Researcher: An aspartate in a target loop, met by both antibody chains, marks this site on a bacterial SMI1/KNR4 family protein.

The target is: MIPTYWRNFITVNDIIGCDFEVSEEDDLSQLGADMRIMSIEQCISEATECYPGIVALKEGYVPVAMCLAGSGDYYYIKTTEGENGSLYRVYHDAVDGNHIASSGIEKVLNRYVSLL

The starting antibody Fv is: VH: EVQLQESGPSLVKPSQTLSLTCSVTGDSITLHYWSWIRKFPGNKLEYMGYINHHGNAGYHPSLKSRISITRDTSKNQYYLQLNSVTTEDTATYYCASDDGNVWGAGTTVTVSS VL: DIVLTQSPATLSVTPGDSVSLSCRASQSVGSALHWYQQKSHESPRLLIKYASTSISGIPSRFSGSGSGTDFTLSINSVETEDFGMYFCQQSSSFPLTFGGGTKLEIK

Modeller: All structures and binding outcomes here are computed estimates, not measurements. Numbering runs sequentially along each chain. Antibody residues carry a heavy-chain or light-chain label, and the rest are the target's. Each step builds on the reference, the best design so far.

Researcher: Take heavy-chain T30M+D98H. Heavy-chain Thr30 grazes Glu49 and Cys50, and heavy-chain Asp98 hydrogen-bonds to His92. Weaker or stronger?

Modeller: Much weaker, the prediction says, with no reliable pose. Losing the carboxylate that pairs with His92 may be responsible, but the swaps come together.

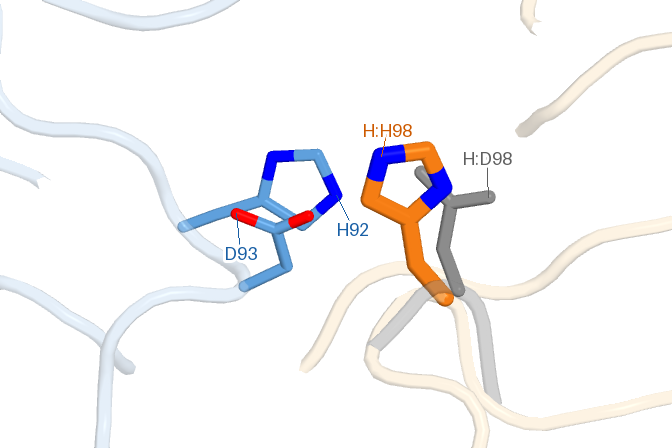
Heavy-chain D98H near His92 and Asp93, overlaid on the reference pose, with the old side chain gray, the new orange and target residues blue. Dashes in these pictures mark polar contacts in a single prediction; some don't hold up in repeat predictions, and the text doesn't count them.

Researcher: Heavy-chain Leu31 lies against Tyr51, heavy-chain Tyr33 bonds to the Gly72 backbone, and light-chain Tyr50 bonds to Asp93. Does heavy-chain L31I+Y33L with light-chain Y50F improve binding?

Modeller: No, predicted binding is far worse, and the placement is uncertain. Both tyrosines lose their hydroxyls, though no single swap can be blamed.

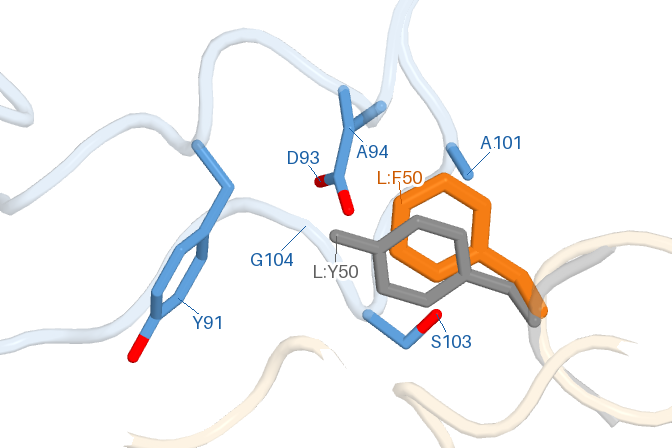
Light-chain Y50F near Tyr91, Asp93 and Ser103, overlaid on the reference pose.

Researcher: Heavy-chain Asn52 brushes Tyr74, heavy-chain His54 bonds to Glu46, and light-chain Phe94 rests on Gly70 and Ser71. Which way does heavy-chain N52H+H54K with light-chain F94T move binding?

Modeller: Sharply downward in the prediction, leaving no dependable pose. Lysine could suit Glu46 by charge, so altered shape somewhere in the set may be the trouble.

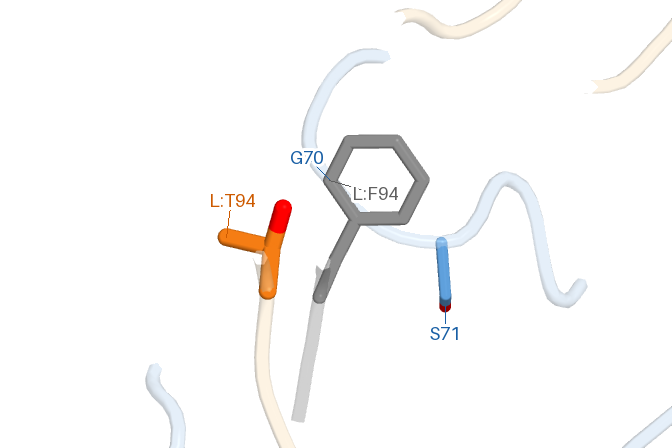
Light-chain F94T beside Gly70 and Ser71, overlaid on the reference pose.

Researcher: What is the impact of heavy-chain Y33D with light-chain S92T? The tyrosine spans Gly72 and His92, while the serine skims Leu31 and Tyr91.

Modeller: Computed binding strength falls steeply, and the pose is unresolved. Aspartate is probably too short to replace the ring and poorly matched to a backbone carbonyl, though it isn't tested alone.

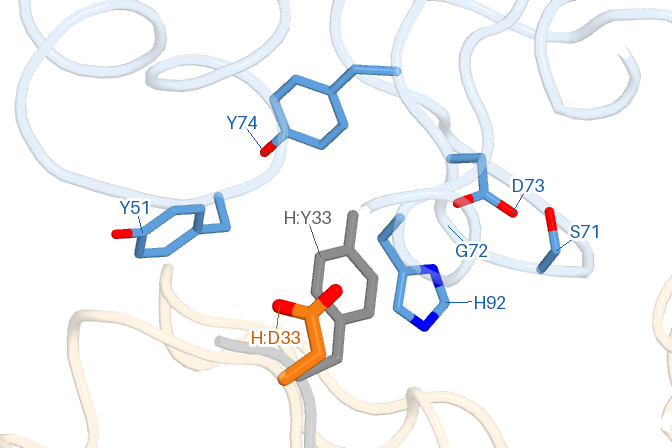
Heavy-chain Y33D near Gly72 and His92, overlaid on the reference pose.

Researcher: Heavy-chain His53 bonds to Glu46 and nestles against Cys50 and Tyr74, while heavy-chain Asp98 holds His92. Is heavy-chain H53Y+D98E an upgrade?

Modeller: No, a large predicted downgrade, without a trustworthy pose. Both replacements are longer, and either might overshoot its partner.

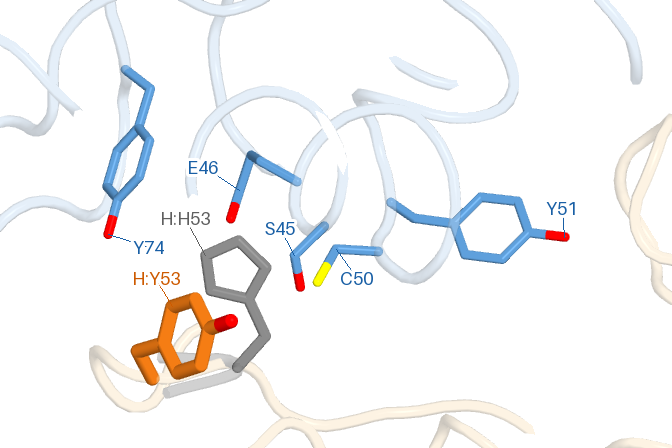
Heavy-chain H53Y near Glu46, Cys50 and Tyr74.

Researcher: What does light-chain F94L do, where the phenylalanine covers Gly70 and Ser71?

Modeller: It weakens predicted binding, and the pose becomes uncertain. Glycine leaves the backbone exposed, and a flat ring plausibly covers it better than branched leucine.

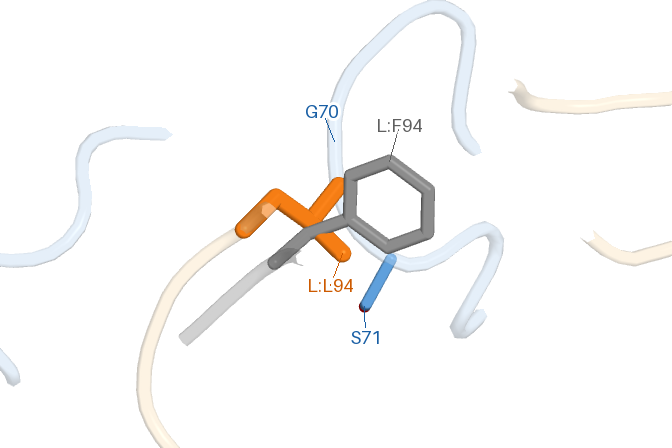
Light-chain F94L beside Gly70 and Ser71.

Researcher: Heavy-chain His32, in CDR-H1, leans on Tyr51. Would H32W bind weaker or stronger?

Modeller: Stronger, by prediction, so it becomes the reference. Tryptophan keeps Tyr51 and also reaches Val95, probably burying more nonpolar surface with its larger ring.

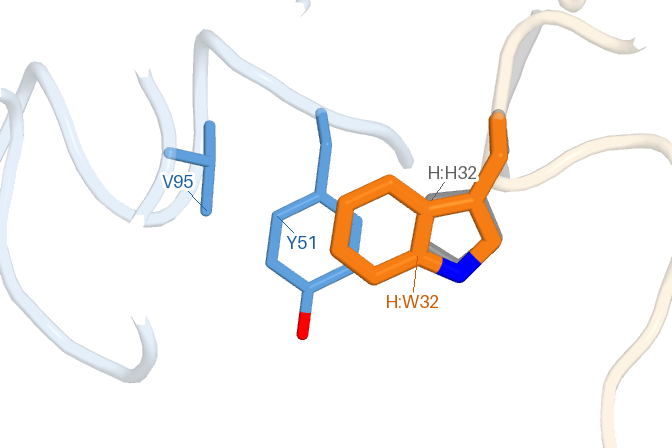
Heavy-chain H32W with Tyr51 and Val95.

Researcher: Does heavy-chain W32F+D99Q with light-chain F94Y improve binding? The old residues touch, respectively, Tyr51 and Val95, Asp93, and Gly70 and Ser71.

Modeller: No, modelled binding worsens. Glutamine adds bonds to the His92 and Val95 backbones, and tyrosine keeps the old contacts, but phenylalanine misses Val95. That lost reach may contribute.

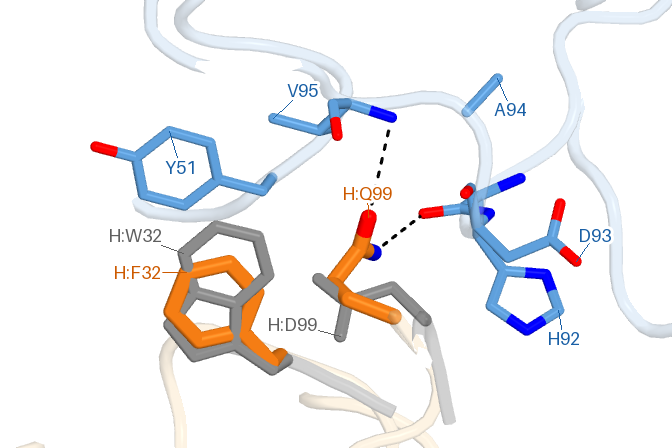
Heavy-chain W32F+D99Q near Tyr51, His92, Asp93 and Val95.

Researcher: Heavy-chain Asp98 holds His92, heavy-chain Asp99 abuts Asp93, and light-chain Tyr50 bonds to Asp93 while covering Ala94, Ala101, Ser103 and Gly104. Which direction for heavy-chain D98E+D99G with light-chain Y50R?

Modeller: Far downward, as computed, with no settled pose. Arginine's charge may not make up for the ring's packing, and the heavy-chain swaps could also disturb CDR-H3.

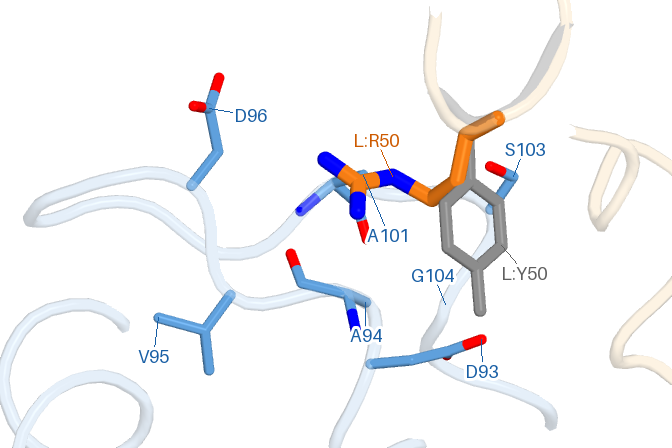
Light-chain Y50R near Asp93, Ala94 and Ser103, overlaid on the reference pose.

Researcher: What is the impact of light-chain Y50F alone, removing the hydroxyl that bonds to Asp93?

Modeller: Predicted strength is essentially unaffected, so the reference stays. The ring keeps its packing, adds Tyr91, and the residue's backbone bonds to Ser103. Light-chain His34 picks up Asp93, while heavy-chain Tyr50 loses its Gly72 bond. The ring seems to matter more than the hydroxyl.

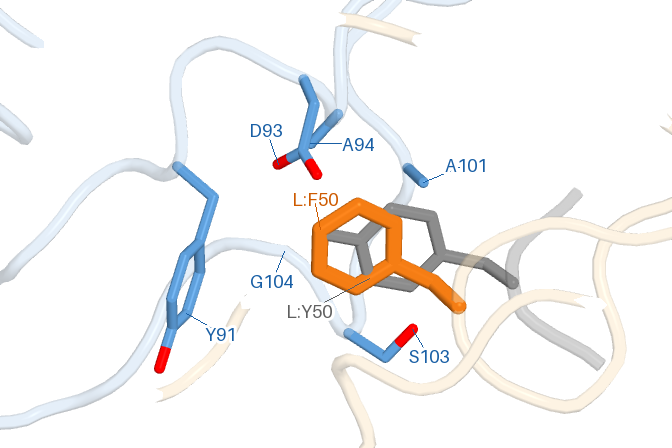
Light-chain Y50F with Tyr91, Asp93, Ala94 and Ser103.

Researcher: Light-chain Gly30, in CDR-L1, has no lasting contact. Is G30R an upgrade?

Modeller: Yes, a predicted upgrade, and it carries forward. Arginine forms a salt bridge with Glu106 and bonds to the Ser29 backbone. Its length and charge apparently recruit an unused edge of the site.

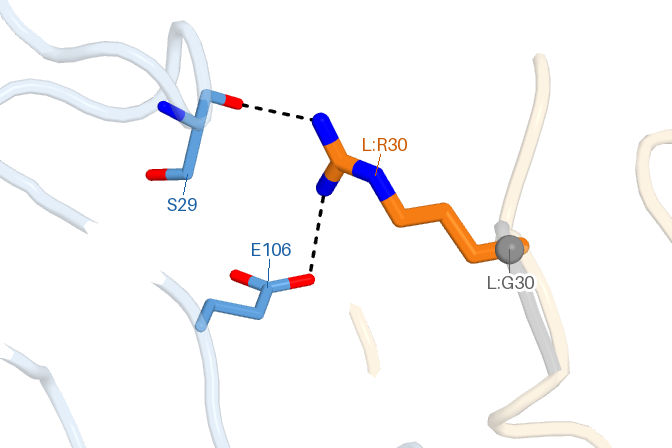
Light-chain G30R with Ser29 and Glu106.

Researcher: What does heavy-chain D99T with light-chain S92A+L96K do? The aspartate abuts Asp93, the serine grazes Leu31 and Tyr91, and the leucine has no regular partner.

Modeller: It strengthens modelled binding, and all three stay. Lysine forms a salt bridge with Asp93, threonine sits against it, and alanine remains marginal. Removing a nearby negative charge and adding a positive one should suit Asp93, though the credit can't be divided.

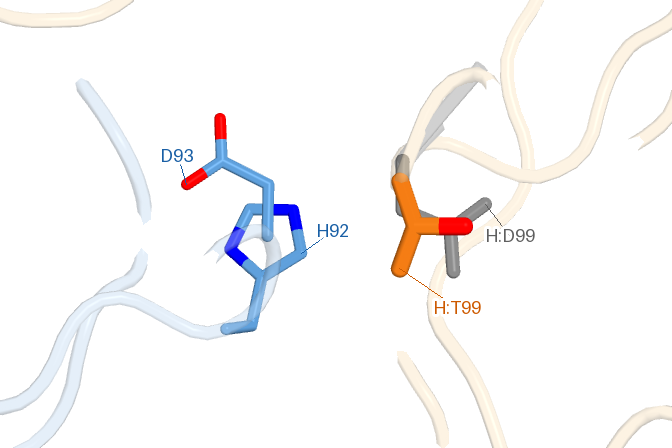
Heavy-chain D99T beside His92 and Asp93.

Researcher: Would light-chain F94K, replacing the ring over Gly70 and Ser71, bind weaker or stronger?

Modeller: Weaker, the prediction says. Lysine bonds to the Ser71 backbone, but heavy-chain Tyr33 and Tyr50 lose contacts along that loop. As with leucine, a flexible side chain seems a poor substitute for the ring.

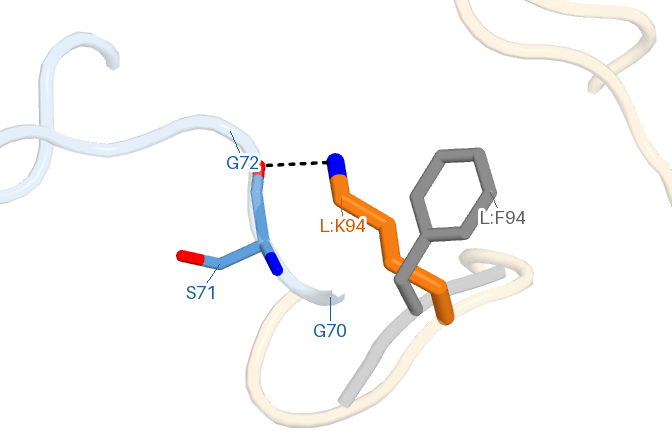
Light-chain F94K with Gly70, Ser71 and Gly72.

Researcher: Heavy-chain Gly58 has no persistent contact, and light-chain Ser31 just reaches Ser103. Does heavy-chain G58S with light-chain S31Q improve binding?

Modeller: Yes, in the prediction, and both join the reference. Glutamine settles against Ser103, the new serine brushes Gly70, and heavy-chain Asn101 gains a bond to Asp96. A snugger rim may explain it, with neither swap isolated.

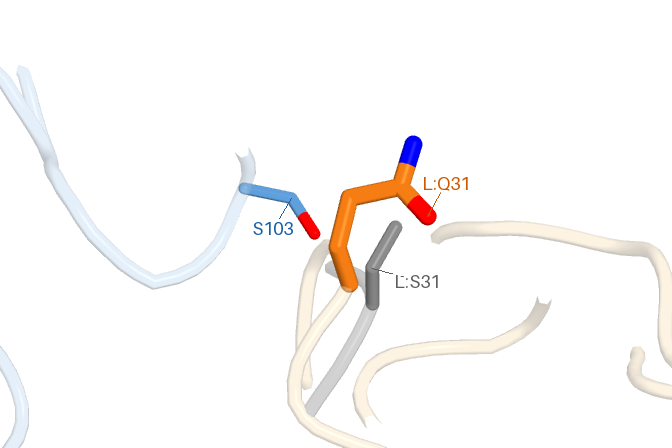
Light-chain S31Q beside Ser103.

Researcher: Heavy-chain Trp32 covers Tyr51 and Val95, light-chain Arg30 engages Ser29, Leu31, Tyr91 and Glu106, and light-chain Thr53 skims Ala101. Which direction for heavy-chain W32H with light-chain R30G+T53L?

Modeller: No clear predicted change, so the reference stands. Histidine misses Val95, glycine loses the arginine's contacts, and leucine only skims Ala101. The contacts don't explain why undoing earlier gains costs so little.

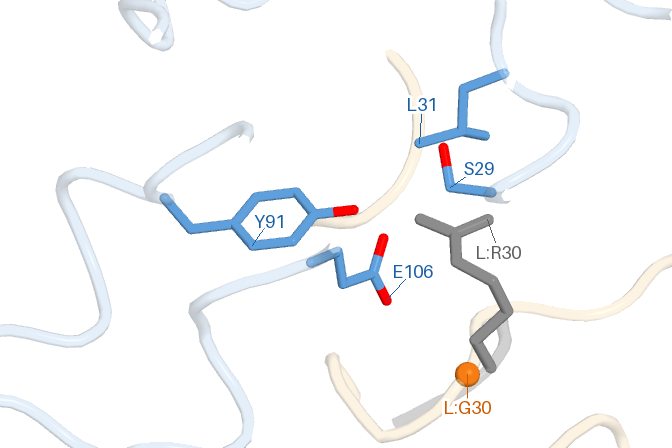
Light-chain R30G near Ser29, Leu31, Tyr91 and Glu106.

Researcher: Heavy-chain Tyr33 and Tyr50 bond to the backbone between Gly70 and Gly72, and light-chain Tyr50 covers the patch around Asp93. What is the impact of heavy-chain Y33I+Y50E with light-chain Y50K?

Modeller: Expected binding strength drops greatly, with no credible pose. Removing these rings together probably strips away much of the central packing.

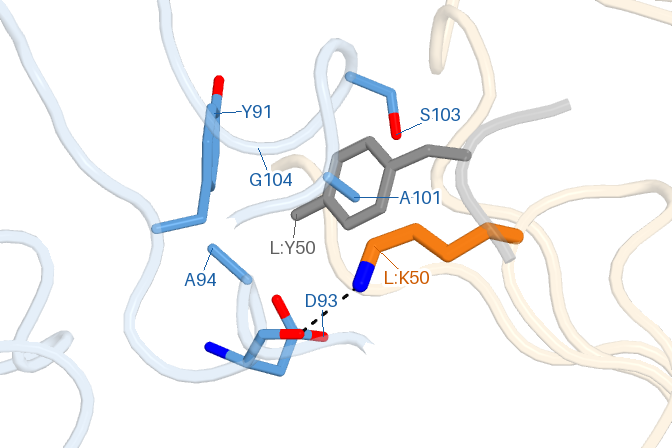
Light-chain Y50K near Tyr91, Asp93 and Ser103, overlaid on the reference pose.

Researcher: Which design comes out best?

Modeller: The one with heavy-chain H32W+G58S+D99T and light-chain G30R+S31Q+S92A+L96K. It is predicted to bind far better than the start, with a confidently modelled interface.

Its sequence is: VH: EVQLQESGPSLVKPSQTLSLTCSVTGDSITLWYWSWIRKFPGNKLEYMGYINHHGNASYHPSLKSRISITRDTSKNQYYLQLNSVTTEDTATYYCASDTGNVWGAGTTVTVSS VL: DIVLTQSPATLSVTPGDSVSLSCRASQSVRQALHWYQQKSHESPRLLIKYASTSISGIPSRFSGSGSGTDFTLSINSVETEDFGMYFCQQSASFPKTFGGGTKLEIK

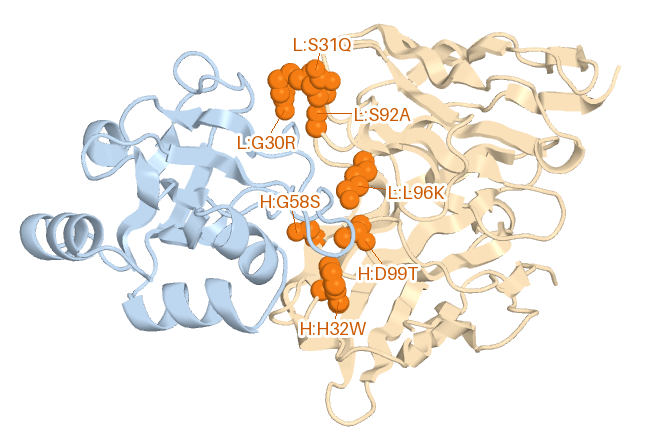
The final complex, with the target pale blue, the antibody pale orange and the changed side chains as orange spheres.

Researcher: What does this target want from a binder?

Modeller: The predictions favor aromatics over its small loop residues: heavy-chain Tyr33 and Tyr50 with light-chain Phe94 along Gly70 to Gly72, and a light-chain tyrosine or phenylalanine at position 50 over Ala94 and Gly104. Around Asp93 they favor donors and positive charge, from light-chain Lys49, Ser91 and Lys96, beside neutral heavy-chain Thr99.

They also favor keeping heavy-chain Leu31 on Tyr51, heavy-chain His53 and His54 on Glu46, and heavy-chain Asp98 on His92, although these are only changed in combination. Heavy-chain Trp32 reaching Val95 and light-chain Arg30 reaching Glu106 each help when introduced, but may not be essential. What they disfavor is trading the central rings for aliphatic or charged side chains, even when a new hydrogen bond appears.